# Designing a minibinder for a thioredoxin domain-containing protein

The target is a thioredoxin domain-containing protein from Pseudomonadota.

Target sequence: MKTVNDASFQSDVIDASQRNPVVVCFAAEWSHPSQSAVASLEQMESSYAGRATFVTMDFDENQHTADRYGVSVMPGFVVFANSQPRDGWSGVYADTIREKLDQVIPRSSNTPSDAGDRPQRR

Starting binder: MKRVMEKIEETELKLQYPLKEKIEEELAKNDIDVLLDYLKDYKNNFLEHSDEFMKDVSEEEKEEIKKEISKGTKEMIESYIKRLERRKKELQ

Predicted structure:
Amino acid sequence: MKTVNDASFQSDVIDASQRNPVVVCFAAEWSHPSQSAVASLEQMESSYAGRATFVTMDFDENQHTADRYGVSVMPGFVVFANSQPRDGWSGVYADTIREKLDQVIPRSSNTPSDAGDRPQRR
Amino acid sequence: MKRVMEKIEETELKLQYPLKEKIEEELAKNDIDVLLDYLKDYKNNFLEHSDEFMKDVSEEEKEEIKKEISKGTKEMIESYIKRLERRKKELQ
């Protein structure tokens, strides 16, 4: 997973988001929730190959970008598509990140249509 | 250990919700000085607030959790204070 800073933000996030959505995760060494978020994204990255690009930004070193996009608590997420911010959230548990991503990233294939939708026995 | 780490993360997140709400409220009113006063006070008080999120852990685990969350929570608050002080200076 690529680390981005204020200097590379235009090319690695804004311009790159014209090809696929770019999910920016702001993290800090002092924030246990943000470190868990980064670890969770690293494990999920292959599941979103070709549908989204994940990057991290250090919160303390990139205050200009954090301030511009309203990131005040850790972890902070901003999703870019077509060179525009499209969505964001912050202060979430790591195990809710997939649900958030699935709400904002288009699927290349549908959720499995394998039907668990049988009538209950009662 | 894994359970203690989950409780640390949970407690840090719960301490951040009042900060996020206060930040949003006071920025909407353009009350940077009020927000700075709140943040400086919360930096000194947040460990007392953490007790209500740890009623289900032993006293030994509680002290370990407080030790782990103290540095990070203080750094988060200090980082935001610095950002607000910079913003205030730019408005002048």

All structures and binding effects described here are predicted by computation, and none has been measured.

## 1. E9I, E10V, E12Y

This mutant scores far below its parent, the best design so far, which here is the starting binder. In the parent's first helix, E9 hydrogen-bonds to target S36, E10 rests against target Y93, and E12 hydrogen-bonds to both the ring and backbone of target H32. The mutant cannot be placed reliably. Lost hydrogen bonds may be responsible, but no replacement is tested alone.

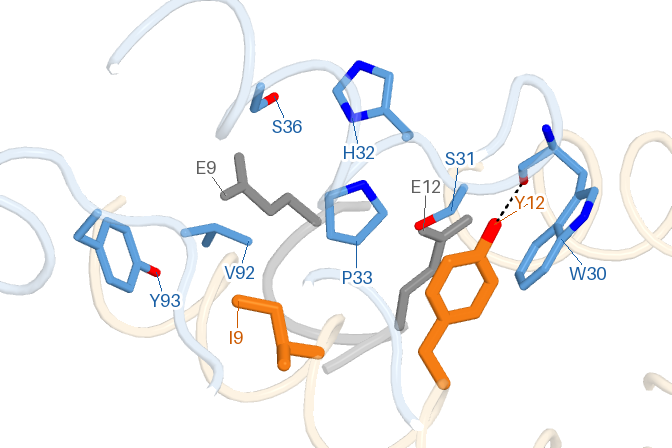
E12Y and E9I near target H32, P33 and S36, with old side chains gray, new ones orange and target residues blue. Here and below, any dashes link polar atoms that lie close in one sampled model; the text goes by what most predictions agree on, which may be fewer bonds.

## 2. E68Y

E68Y is predicted to impair binding. Binder E68, in helix 3, only grazes target H32, and with tyrosine there the binding mode becomes uncertain. So faint a contact does little to explain the loss.

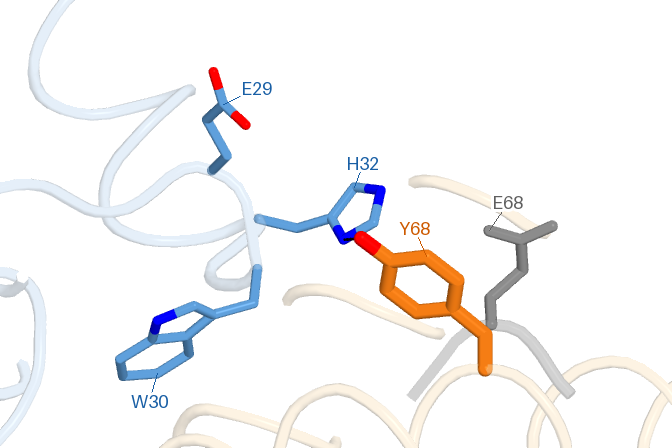
E68Y beside target E29, W30 and H32.

## 3. K20V

The predicted effect of K20V is strongly negative. Binder K20, in helix 1, lies against target V73 and hydrogen-bonds to target S90. The mutant has no dependable placement, perhaps because valine offers neither lysine's reach nor its amino group.

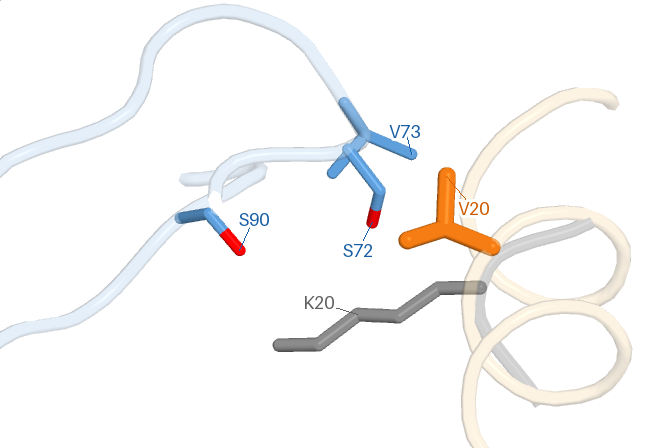
K20V, laid onto the parent's pose, near target S72, V73 and S90.

## 4. E12R, Y17T, E68H

These replacements make a much poorer predicted binder, with no trustworthy pose. Binder Y17 has no lasting contact and E68 only a faint one, so suspicion falls on E12R. It turns a hydrogen-bond acceptor at target H32 into a longer, positively charged donor.

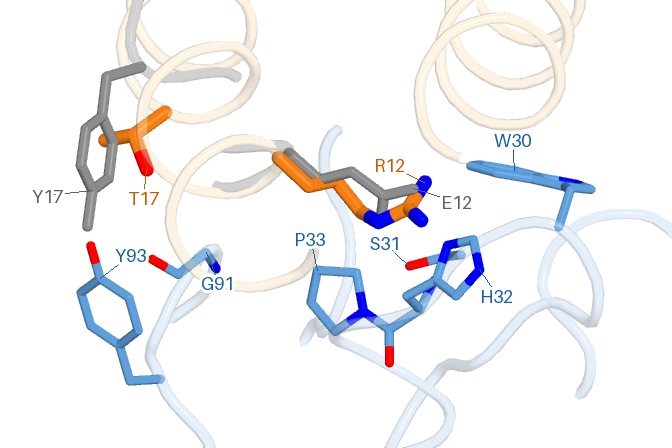
E12R and Y17T, laid onto the parent's pose, with target H32, P33 and Y93.

## 5. I8F, E10D, L13F

This combination is predicted to be very harmful. In the parent, I8 meets target H32, E10 meets target Y93, and L13 sits among target P33, G91, V92 and Y93. Two rigid rings and a shortened acid reshape this face of helix 1 at once. The pose becomes unreliable, leaving the cause unresolved.

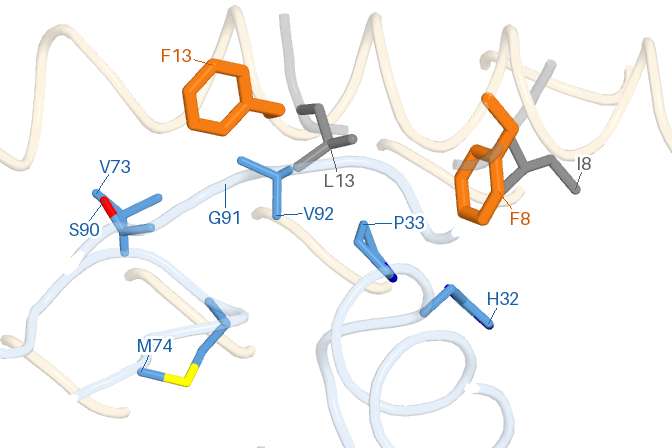
L13F and I8F near target H32, P33 and V92.

## 6. E9P, Q16N, Y17H

The mutant falls far below the parent in predicted binding. Its placement is uncertain, but chemistry suggests two problems. Proline at binder position 9 may disrupt helix 1, and asparagine may be too short to keep Q16's hydrogen bond to the backbone of target M74. Binder Y17 has no stable contact to lose.

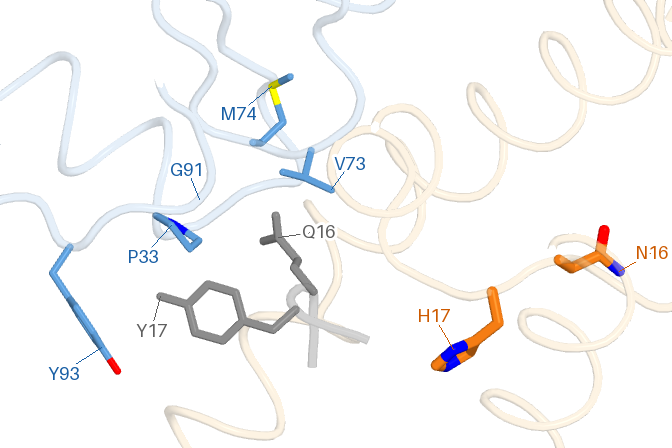
Q16N and Y17H, laid onto the parent's pose, near target V73, M74 and Y93.

## 7. L13M, E68F, R87A

Predicted binding is severely impaired, and no clear pose emerges. The binder trades L13 for a more flexible side chain near target P33, again carries a ring at position 68, and gives up the charge that pairs R87, in helix 3, with target D67. Any of these could contribute.

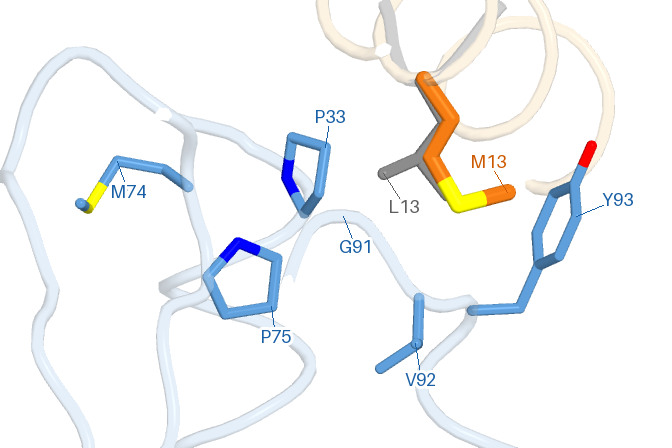
L13M, laid onto the parent's pose, near target P33, G91 and V92.

## 8. E9I, L13Y, G72A

This mutant scores above the parent and takes its place. Binder I9 gives up the hydrogen bond to target S36 but lies against target H32, P33 and V92. Binder Y13 contacts target P33, P75 and V92 and hydrogen-bonds to target S90. In helix 3, A72 brushes target W30 and H32, while Y80 gains contact with target F59.

Isoleucine plausibly suits this largely nonpolar patch, tyrosine adds a hydroxyl that leucine lacks, and alanine favors a helix more than glycine does. Their contributions cannot be separated, but E9I, also present in mutant 1, is evidently acceptable in this company.

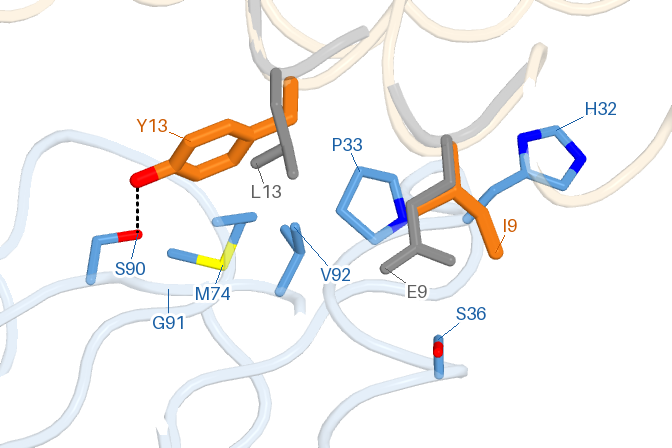
L13Y and E9I among target H32, P33, S90 and V92.

## 9. E10F, E12Q, R86T

The predicted effect is large and negative, with no reliable placement. In the parent, E10 skims target Y93, E12 holds target H32, and R86 hydrogen-bonds to target Q63. Glutamine keeps E12's size without its charge, hinting that the carboxylate matters, although the other replacements may share the blame.

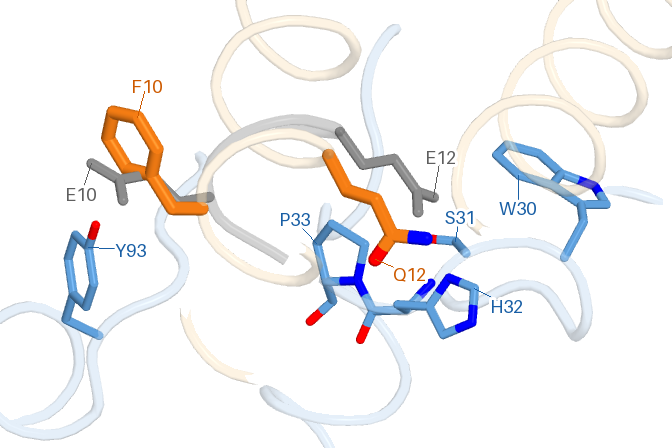
E12Q and E10F, laid onto the parent's pose, near target H32, P33 and Y93.

## 10. M1N, S50A, E75G

These replacements are predicted to be helpful, and all are carried forward. Binder positions 1, in a loop, and 50, in helix 2, make no lasting target contact before or after. Binder E75 leans on target W30, whereas glycine hardly reaches it. Binder S79 gains contact with target F59 and a backbone hydrogen bond to target Q63, while Y80 loses F59. Removing the side chain may let helix 3 settle differently, though E75G is not tested alone.

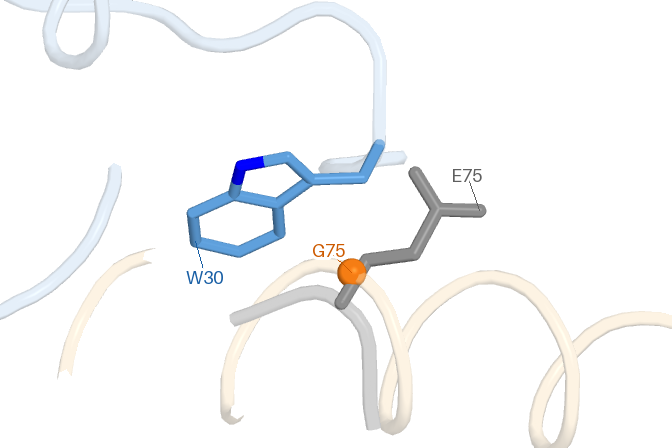
E75G beside target W30.

## 11. Y38I, F46Y, R87L

Predicted binding is essentially unchanged, so the parent stays. Binder positions 38 and 46, in helix 2, remain out of contact. R87 is only marginally in touch with target D67 in this parent, which may be why leucine is tolerated. Binder Y80 and R83 lose hydrogen bonds to the target backbone, and I9 gains contact with target V92, with no net effect.

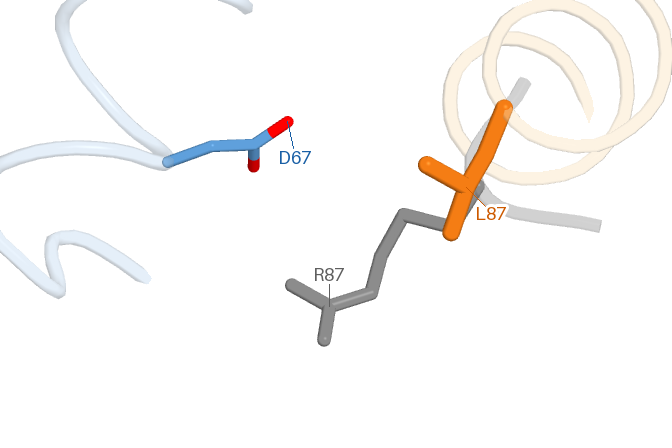
R87L beside target D67.

## 12. K43V

K43V gives a better predicted binder and becomes the parent. Neither lysine nor valine at this helix 2 position contacts the target steadily, so the effect is presumably indirect, perhaps through the arrangement of the helices. Binder E24 gains a hydrogen bond to target S72, E68 meets target H32, and the G75 backbone hydrogen-bonds to target W30. Binder Y13, meanwhile, loses target P33, V73 and P75.

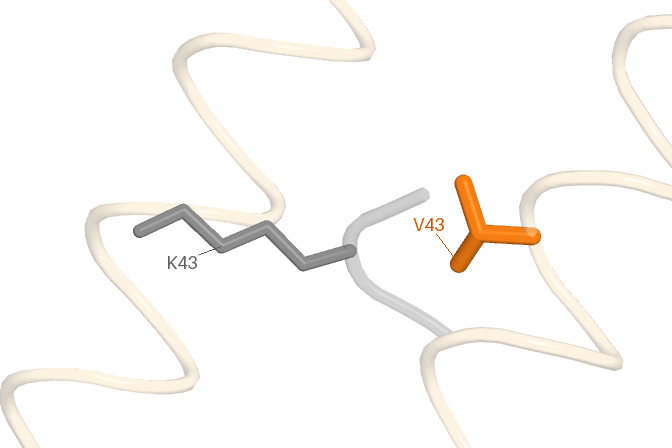
K43V, with the old binder laid onto the new pose and no target residue near enough to draw.

## 13. Q16N, L19F, R87L

Together these are predicted to impair binding greatly. Binder N16 just brushes target V73 and lacks Q16's bond to the target M74 backbone, while position 19 stays out of contact. Unlike in mutant 11, R87L now removes a salt bridge to target D67. Binder R86 takes over that pairing, apparently without making up for the losses, which include hydrogen bonds to target W30 and S72.

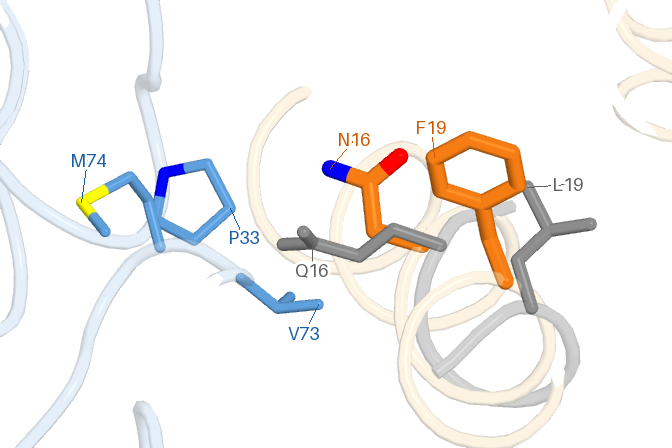
Q16N and L19F near target P33, V73 and M74.

## 14. K20V

On the current parent, K20V is predicted to be harmful. Valine keeps lysine's contact with target V73 and adds target S72, but binder G75 and S79 lose their hydrogen bonds to target W30. As in mutant 3, lysine is preferred, possibly because its long side chain better supports the binder's overall position.

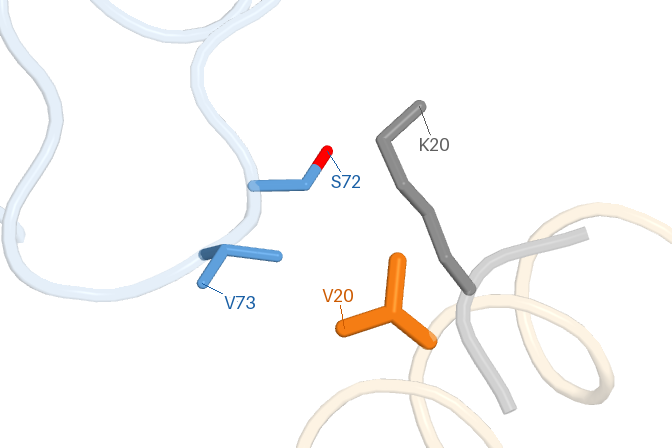
K20V by target S72 and V73, with the old binder laid onto the new pose.

## 15. Q16N, N44D, R87L

This mutant scores far below the parent. Binder N16 lies against target V73 but misses the M74 backbone, L87 cannot pair with target D67, and position 44, in helix 2, stays out of contact. The close resemblance to mutant 13 points to the shared pair, Q16N and R87L.

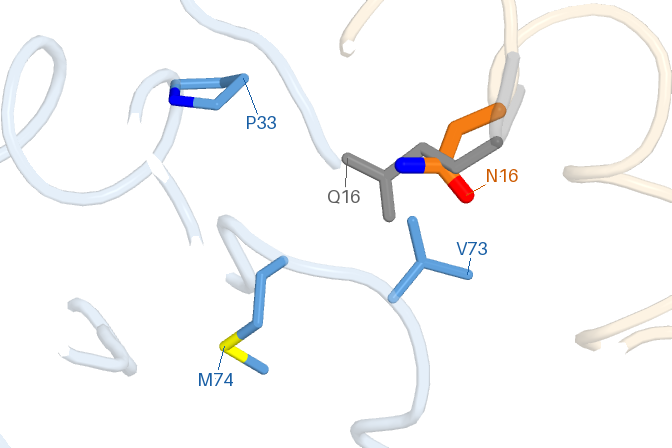
Q16N near target P33, V73 and M74.

## 16. Q16N, K20V, A28K

The result is a poorer predicted binder. Binder N16 has no lasting contact, V20 meets target S72 and V73, and position 28, in helix 1, remains clear of the target. The bond to target M74 is lost again, consistent with asparagine being too short. Since K20V is unfavorable alone, Q16N's own cost remains uncertain.

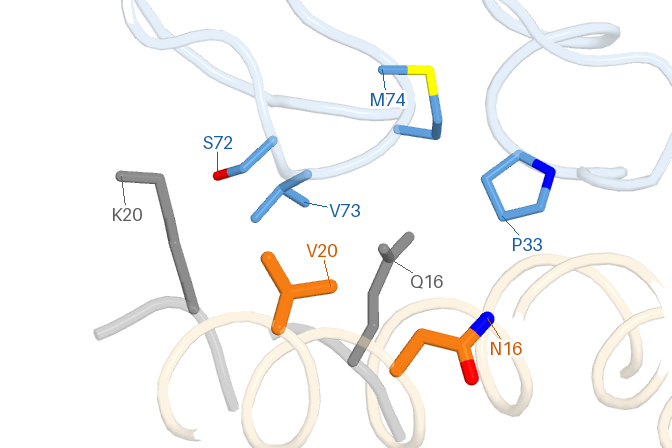
Q16N and K20V near target S72, V73 and M74.

## 17. M76E, S79D, R86M

The predicted effect is sharply negative, and the pose is no longer dependable. Along the parent's helix 3, M76 covers target W30, S79 hydrogen-bonds to target W30 and D60, and R86 rests against target Q63 and H64. Glutamate probably suits the tryptophan surface poorly, and aspartate may be repelled by target D60.

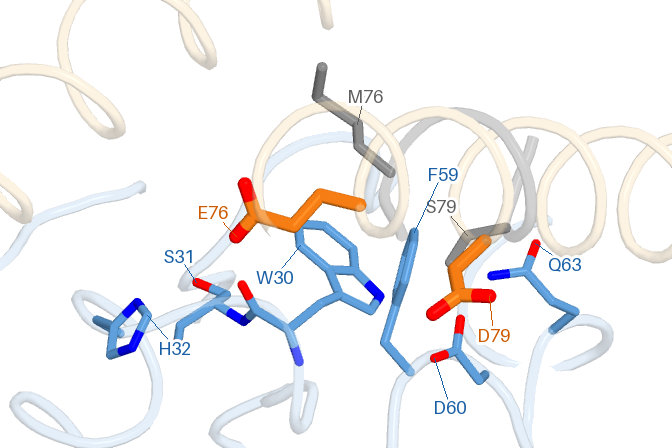
S79D and M76E, laid onto the parent's pose, near target W30, F59 and D60.

## 18. E12M, E24L, R83K

This mutant is a far poorer predicted binder, and its pose shifts. Binder M12 keeps target P33 but loses the hydrogen bonds to target H32, and L24 cannot bond to target S72. Binder K83 preserves the salt bridge to target D67 and the hydrogen bond to Q63, but misses the V71 backbone. Keeping that charge does not appear to offset the combined polar losses.

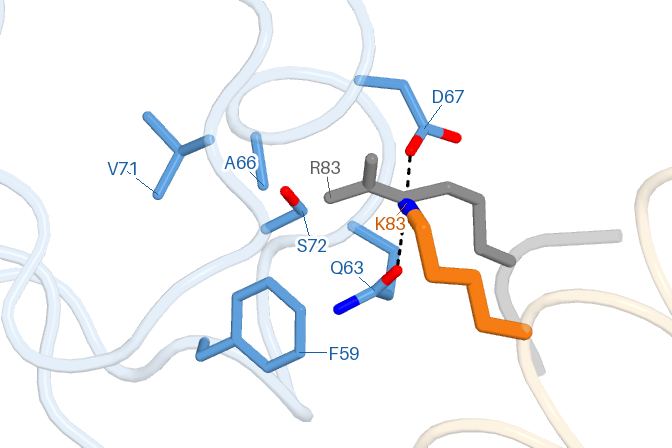
R83K among target Q63, D67 and V71.

## 19. M5Q, K20R, K71F

The mutant scores below the parent. Binder Q5 loses methionine's contact with target H32, and F71 loses lysine's faint contact with target W30. Binder R20 keeps target V73 and adds a hydrogen bond to target S72, but the E68 contact with target H32 and the G75 bond to W30 disappear. These losses may outweigh the gain, though arginine's own effect is unknown.

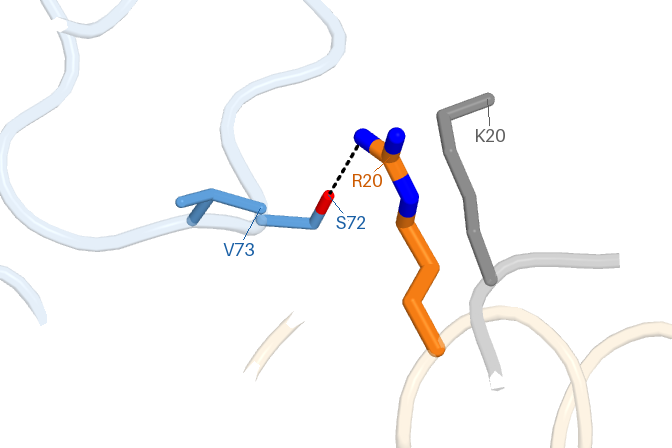
K20R by target S72 and V73, with the old binder laid onto the new pose.

## What the target asks of a binder

The best design is mutant 12, which carries M1N, E9I, L13Y, K43V, S50A, G72A and E75G. It scores far above the starting binder, and its interface is predicted with confidence.

Final sequence: NKRVMEKIIETEYKLQYPLKEKIEEELAKNDIDVLLDYLKDYVNNFLEHADEFMKDVSEEEKEEIKKEISKATKGMIESYIKRLERRKKELQ

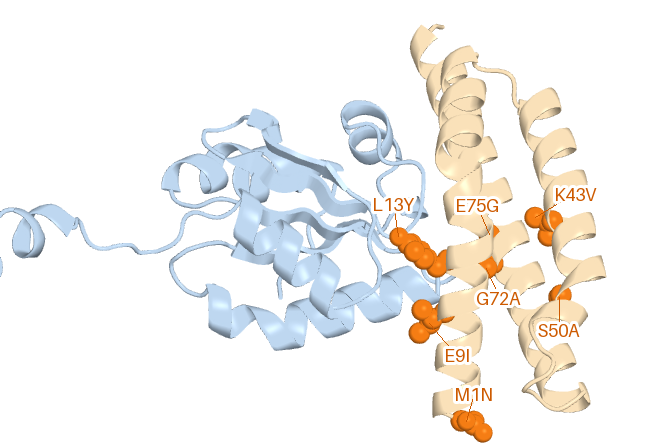
The final complex, with the target pale blue, the binder pale orange and side chains that differ from the start as orange spheres.

On binder helix 1, the predictions favor nonpolar M5, I8 and I9 around target H32, with I9 also covering P33, and Y13 against target V92. Between these contacts, glutamate at position 12 bonds to target H32, and every mutant replacing it scores far lower, though always with other changes. Further along, length seems important: Q16 reaches the target M74 backbone, K20 lies against V73, and E24 bonds to S72.

On helix 3, the favored design sets small A72 and G75 and nonpolar M76 against target W30, with aromatic Y80 against target F59. Small, neutral S79 bonds to target W30 and D60. Arginines at 83 and 87 pair with target D67, although R87 appears dispensable in one earlier parent.

The predictions argue against valine at binder position 20 and tyrosine at 68, each tested alone. Less directly, they disfavor shortening Q16, especially while removing R87, and adding acids at 76 and 79. Positions outside the interface also deserve attention, since K43V improves predicted binding without any steady target contact.